Student: The target is a bacterial phosphoglycerate mutase family protein, or possibly one domain of it: MAERDLPLLLVRHAVAEDSHALGDEARALTPQGRAAFRQHAKKLTRLTPLMGIITSPLVRAVQTAELLADALGLSHVEVHPALVPMKGAARNVLKLARDVGPGWALVGHNPSLERAAALALGHALPDKLRKGCAVALRPEGRVFSLQWMAAPGRSLRRP

The starting design is an 89-residue minibinder: MSITYNNILAVFLAKAEENGYLVMALLAKRPDGEFVVTRFRIKANNEDDSAGWTSEEVLSTKDEEEARKALEKLREEAKKEIEEVRKKR

Computed backbone of the complex, before any changes:
Amino acid sequence: MAERDLPLLLVRHAVAEDSHALGDEARALTPQGRAAFRQHAKKLTRLTPLMGIITSPLVRAVQTAELLADALGLSHVEVHPALVPMKGAARNVLKLARDVGPGWALVGHNPSLERAAALALGHALPDKLRKGCAVALRPEGRVFSLQWMAAPGRSLRRP
Amino acid sequence: MSITYNNILAVFLAKAEENGYLVMALLAKRPDGEFVVTRFRIKANNEDDSAGWTSEEVLSTKDEEEARKALEKLREEAKKEIEEVRKKR
């Protein structure tokens, strides 16, 4: 009941390398991106508890999810193909958000996360979904309302 | 469907972006010590602006090298599959 009032978070992966010898899927977080997101994850845990984390399988997303899991004291993360960046990903992200509901963080990529947020809200986000940024969505039936946005190194944004 | 894991060890993606199609696979270690290789095929559905997928656990083994060899074989198969998909455009 009260735990069902938790937000659903959409989280864009933290700052990653521009390229990797093994291909785009293997691009890892930069040392600076990792450090910044580690601090950001501590702040996110003070804003809301989370029951679980689902991530894109791409390395930069997994590493971001693992940093968040560490801050939350979670022992694992889940992977879901809906979060892979491709055509149709925004609708898949929205469906996944509805299916898992409040208390979960979905770690993924732009432009699919920004598009999914806009579909969920019925309007564009009030600010860019920067790398490492978390968007908190409150479920309201089949739609959502915006609870807040929190980006690394920036003030919390409320509607 | 989701996959629970302690860590992901490797991943590849091969995609025919203009066709809205990709093949990916990941190698992960489960809590029971098994190395698991899972393949996904993902295709955009233009009718509803979504994507569908299938998944297949290709291999589960305690031998990490066996799992990595399977992943490399899947990478080569995926490259050929993607090239064929691109040609049909």

Where do they meet?

Tutor: The structures and outcomes here all come from computation, not experiment. The binder's N-terminal loop runs along target residues H76 to V79. Its strands cover a largely nonpolar patch formed by the target's P57, P81, A82, V84 and M86, and its backbone makes hydrogen bonds to the target's E25 and N92. We compare each variant with the reference, the best design so far.

Student: Binder L22, on strand 2, rests against target V84 and M86. So if I introduce L22M, does predicted binding go down?

Tutor: No, it goes up, and this variant becomes the reference. M22 keeps both partners, while binder N46 gains a hydrogen bond to target K87. Flexible, unbranched methionine may fit this nonpolar surface more comfortably.

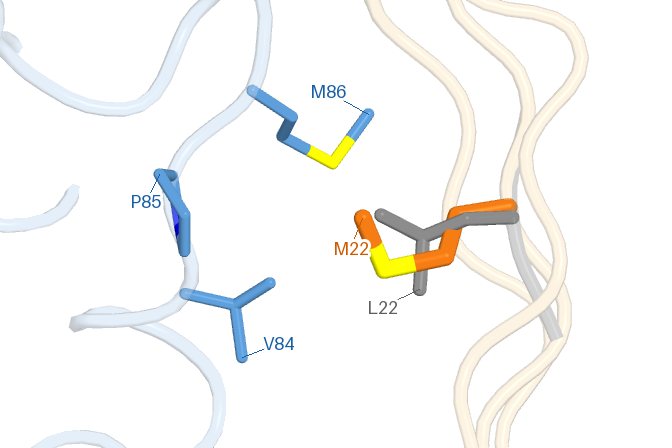
L22M beside target V84, P85 and M86, with the old side chain gray, the new one orange and target residues blue. These views use one predicted model apiece and draw its polar contacts as dashes; the text follows the consensus of the predictions, so the two can differ.

Student: In this reference, binder loop residue T4 only grazes target E78. Does the T4Y variant enhance predicted binding?

Tutor: No, it reduces it, so T4 stays. The tyrosine lies against E78, and the backbone of binder D48 gains a hydrogen bond to target R91. Those added contacts do not explain the decline.

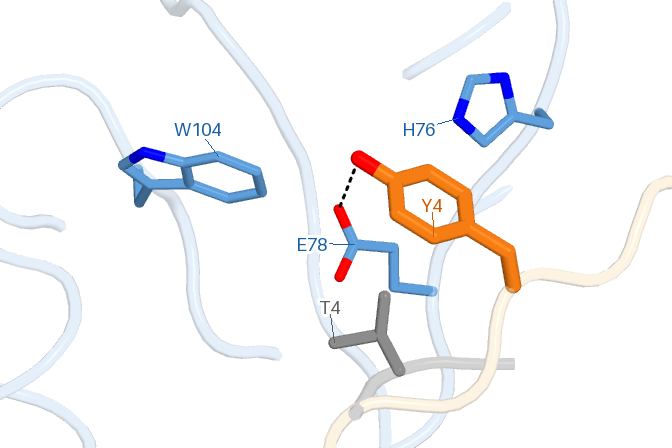
T4Y near target H76, E78 and W104, with the old binder laid onto the new pose.

Student: Binder M24, on strand 2, contacts target P57 and V84, while S50, on strand 4, brushes target K87, G88, R91 and N92. What is the expected binding outcome of M24K with S50H?

Tutor: Probably greatly diminished binding, so neither is kept. The variant cannot be placed on the target with confidence, leaving no new contacts to interpret. Putting a charged lysine against a nonpolar patch is a plausible cause, but the histidine could contribute too.

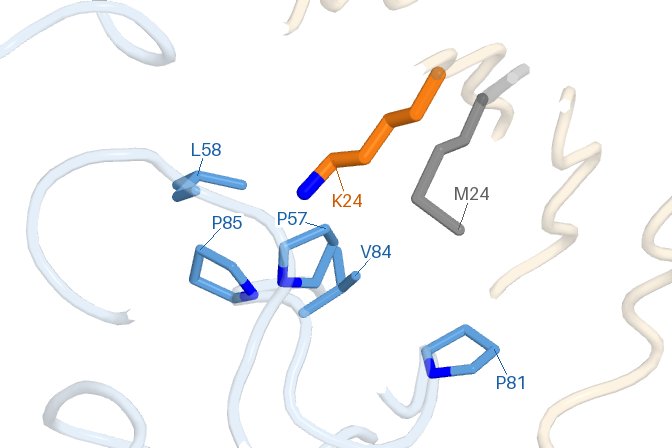
M24K with target P57, L58, P81, V84 and P85.

Student: Binder N6, in the loop, lightly touches target H76, and K43, on strand 3, skims target M86. Is the variant with N6L and K43I predicted to bind worse?

Tutor: Yes, worse, and the reference stands. L6 settles against H76, but I43 has no stable target contact, and binder N46 loses its hydrogen bond to target K87. That loss may outweigh the new packing, though we cannot separate the substitutions.

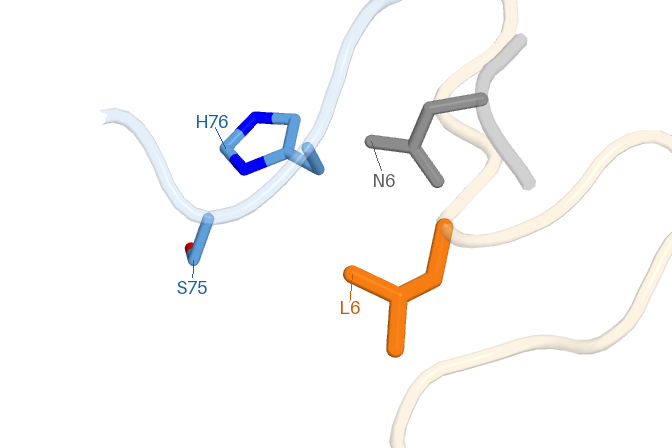
N6L near target S75 and H76, with the old binder superimposed on the new pose.

Student: Binder Y5, in the loop, leans on target V79, and I42, on strand 3, on target M86. Is the binder expected to bind better with Y5V and I42G?

Tutor: No, worse, so both are dropped. V5 only brushes target H76 and V77, and G42 makes no lasting contact. The binder shifts: its L13 leaves target E25 and L58 for V84, and its I8 leaves V79, although its K15 and A44 gain contacts with target M86 and N92, respectively. Shrinking both side chains probably removes packing that holds the original arrangement.

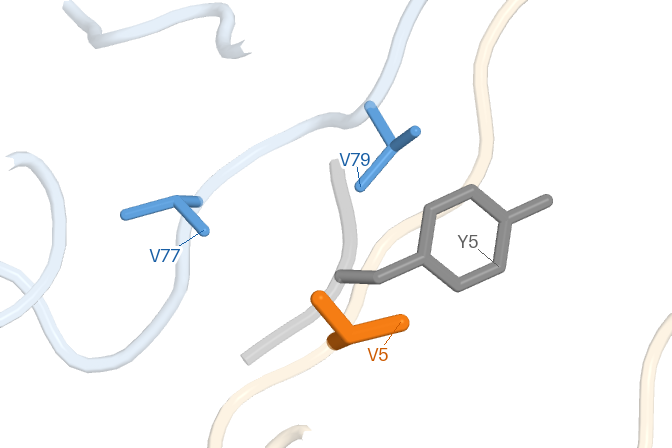
Y5V with target V77 and V79, the old binder overlaid on the new pose.

Student: Binder A51, on strand 4, touches target M86, and its backbone hydrogen-bonds to target N92. So if I introduce A51W, does modelled binding go down?

Tutor: Yes, it drops, and A51 stays. Tryptophan keeps those contacts, adds packing against target K87 and N92, and hydrogen-bonds to the K87 backbone. However, binder A44 and N46 lose their contacts with K87, and binder L13 leaves target L58. The large ring seems to gain its contacts at other residues' expense.

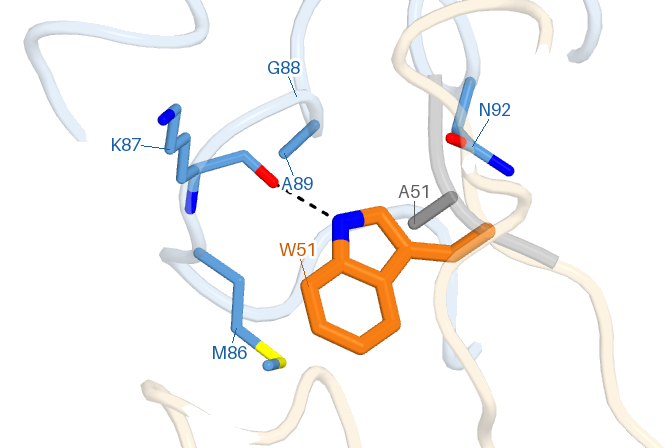
A51W among target M86, K87, G88, A89 and N92.

Student: Binder loop residue I3 now makes only a glancing contact with target V79. Does the I3A variant enhance predicted binding?

Tutor: Yes, it enhances it, and I3A joins L22M in the reference. A3 itself just grazes target H80 and P81, but binder M1 now lies against L96, D99 and V100 on a target helix. The smaller side chain may let the N-terminus settle there.

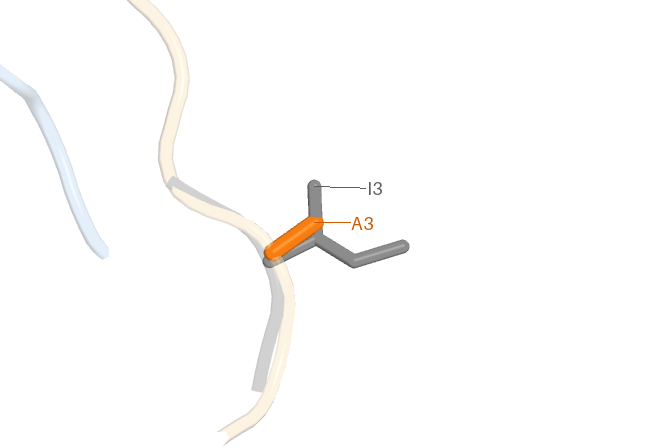
I3A, with no target residue close enough to be drawn.

Student: In this reference, binder A51 contacts target M86 and G88 and retains its backbone hydrogen bond to N92. What is the expected binding outcome of A51W here?

Tutor: Probably much diminished binding, so it is not kept. W51 holds on to M86 and N92 and bonds to the target K87 backbone, but the binder shifts. Its M1 loses target L96 and D99, and its T4 loses target H80. Despite new packing on target V79 and P81, accommodating tryptophan appears to unsettle the N-terminal loop.

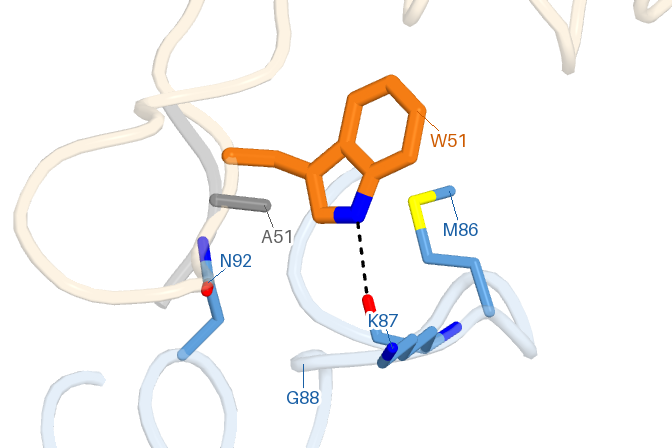
A51W beside target M86, K87, G88 and N92.

Student: R75, on the binder's helix, forms a salt bridge with target E25. Is the R75K variant expected to bind worse?

Tutor: Yes, far worse, so R75 remains. Lysine keeps the charge but has no steady contact with the target. Binder I8 gains target V62, while M1 loses target L96 and D99, and S2 loses its hydrogen bond to target H80. The bridge probably depends on arginine's longer reach and broad charged group.

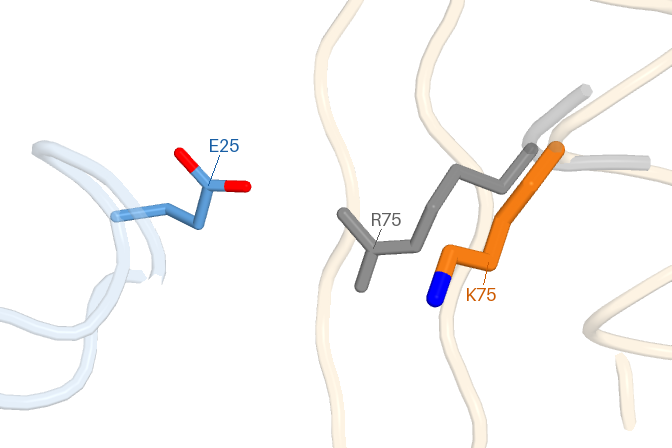
R75K with target E25.

Student: Binder M22 sits against target V84 and M86. Is the binder predicted to bind better with M22I?

Tutor: No, worse, and we keep methionine. I22 retains only M86. Binder W53 gains target A82, but V11, L13 and K15 on binder strand 1 lose contacts with target P57, L58 and P85, respectively. Leucine and isoleucine both trail methionine, suggesting that an unbranched chain suits this spot.

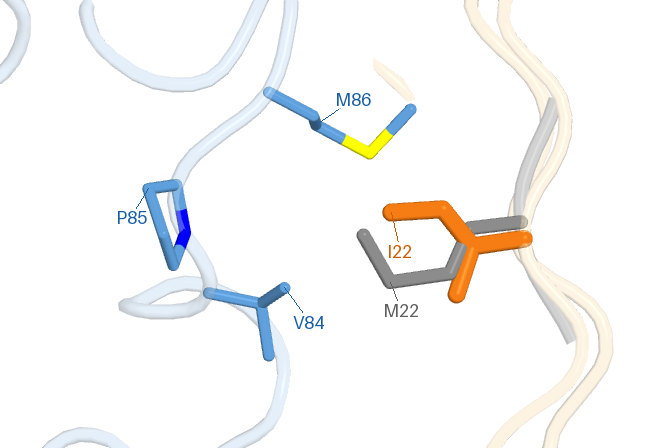
M22I beside target V84, P85 and M86.

Student: Binder Y5 now shares a backbone-to-backbone hydrogen bond with target V79, and A51 still meets target M86, G88 and N92. So if I introduce Y5I and A51W together, does predicted binding go down?

Tutor: Yes, it drops sharply, and neither carries forward. I5 merely skims target L74, S75 and H76, while W51 contacts M86 and N92 and again bonds to the K87 backbone. The binder moves, and its M1 comes off the target helix. A51W is already very costly alone in this reference, so this variant cannot tell us what Y5I does.

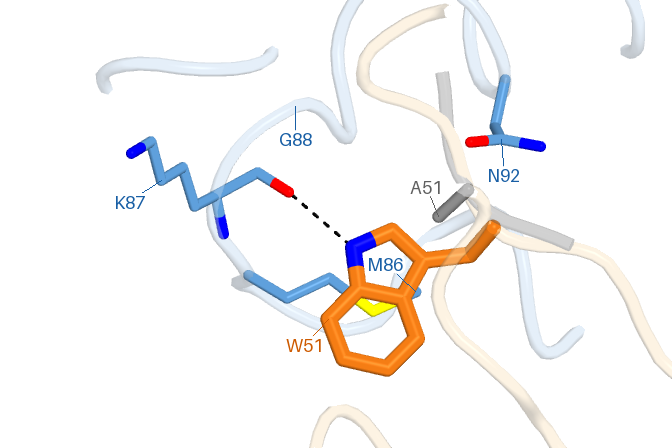
A51W with target M86, K87, G88 and N92.

Student: Binder N6 has faint contacts with target H76, V77 and E78, and A51 has the same partners as before. Does the variant with N6S and A51Y enhance modelled binding?

Tutor: Yes, it enhances it, and both substitutions enter the reference. S6 has the same faint contacts. Y51 keeps the backbone bond to target N92, nestles against P81, A82, V84, M86, G88, A89 and N92, and hydrogen-bonds to the backbones of P81 and A82. Binder W53 also gains A82, although L26 and A44 lose target P57 and K87, respectively.

Tyrosine's hydroxyl-tipped ring seems to reach backbone groups that tryptophan does not, so shape and hydrogen bonding may matter more than size alone. That makes Y51 the likelier contributor, but no variant isolates it.

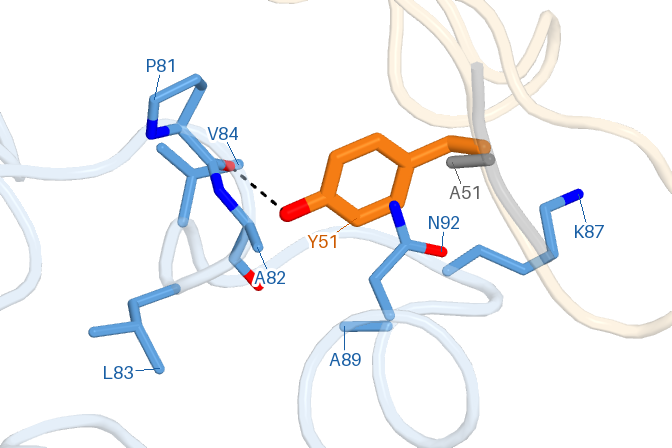
A51Y among target P81, A82, L83, V84, K87, A89 and N92.

Student: Binder F40, on strand 3, rests on target P81. What is the expected binding outcome of F40W?

Tutor: Probably diminished binding, so F40 stays. W40 spreads over target P57, V79 and P81, but the binder's N-terminal loop rearranges. Its T4 and Y5 gain contacts along target H76, V77 and V79, while M1 loses target L96 and V100, and S2 loses its bond to H80. The bigger ring may crowd the loop out of a better position.

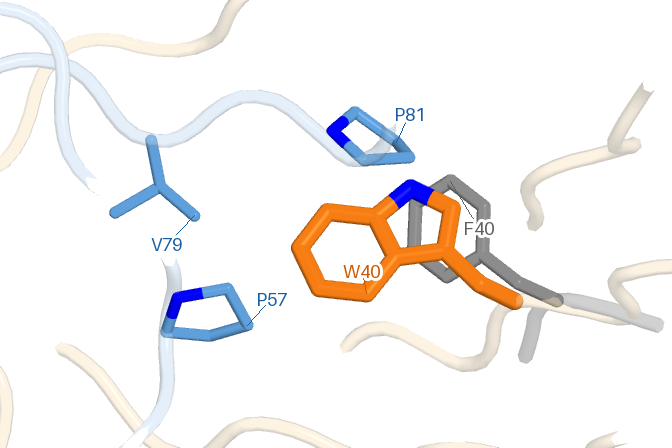
F40W with target P57, V79 and P81.

Student: E18, in a binder loop, just reaches target K87. Is the E18D variant predicted to bind worse?

Tutor: Yes, worse, leaving the reference unchanged. D18 has no persistent target contact, and binder L13 loses its backbone hydrogen bond to target E25. A shorter acid may attract K87 less well, though that does not readily explain the change at L13.

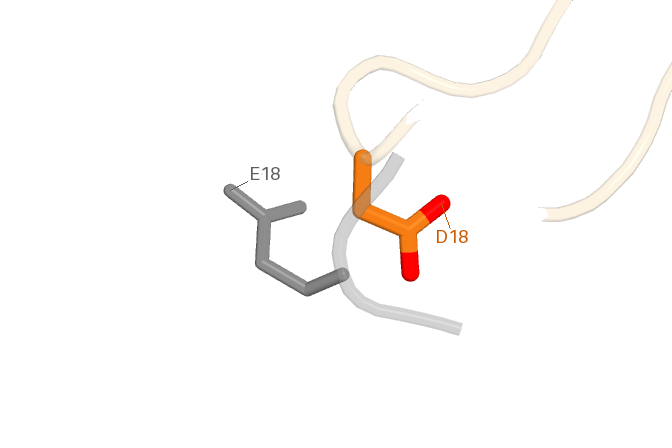
E18D, with no target residue near enough to be shown.

Student: Binder Y5 still pairs its backbone with that of target V79. Is the binder expected to bind better with Y5I alone?

Tutor: No, far worse, so Y5 stays. I5 loses that bond and only brushes target S75, H76 and V77. Binder M1 loses target L96 and V100, and S2 loses its bond to H80. The side chain evidently influences where the backbone lies. Isoleucine and valine both branch close to the backbone, which may disfavor the loop shape that tyrosine allows.

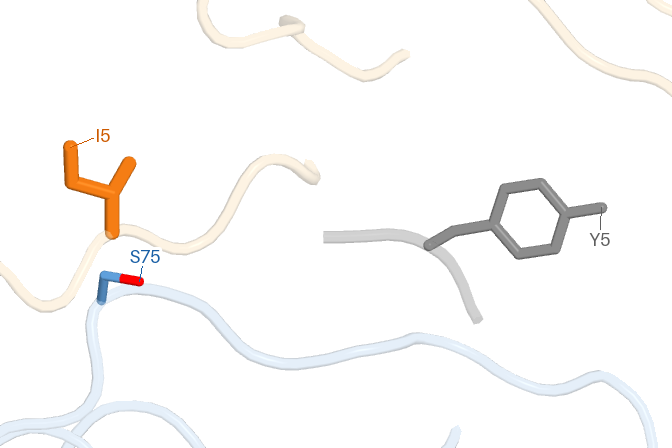
Y5I near target S75, with the old binder laid onto the new pose.

Student: Which design comes out best overall?

Tutor: The one carrying I3A, N6S, L22M and A51Y. It is predicted to bind far better than the starting design, and its interface is modelled with confidence. Its sequence is: MSATYSNILAVFLAKAEENGYMVMALLAKRPDGEFVVTRFRIKANNEDDSYGWTSEEVLSTKDEEEARKALEKLREEAKKEIEEVRKKR

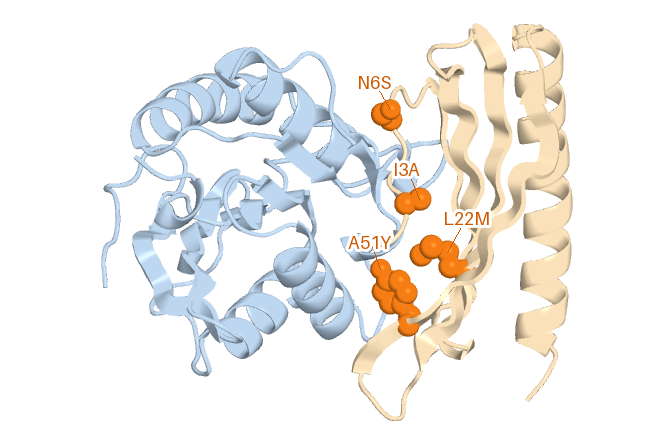
The whole final complex, with the target pale blue, the binder pale orange and side chains that differ from the start as orange spheres.

Student: So what does this target want from a binder?

Tutor: The predictions favor a nonpolar sheet face, with binder M22, M24, F40, I42 and W53 covering the target's P57, P81, V84 and M86. Flexible methionine suits binder position 22. Tyrosine at 51, seen only alongside S6, combines packing with hydrogen bonds to the target backbone.

They also favor a well-seated N-terminal loop on the binder: a small residue at 3, Y5 paired with target V79, S2 bonded to target H80, and M1 against the target helix. For charged residues, they prefer the longer options, arginine at binder position 75 facing target E25 and glutamate at 18 near target K87.

They argue against tryptophan at binder positions 40 and 51, isoleucine at 5 and 22, and tyrosine at 4. Lysine at 24 and glycine at 42 are suspect too, though each appears only with another substitution. Throughout, extra contacts at one residue tend not to help when the rest of the interface loosens to make room.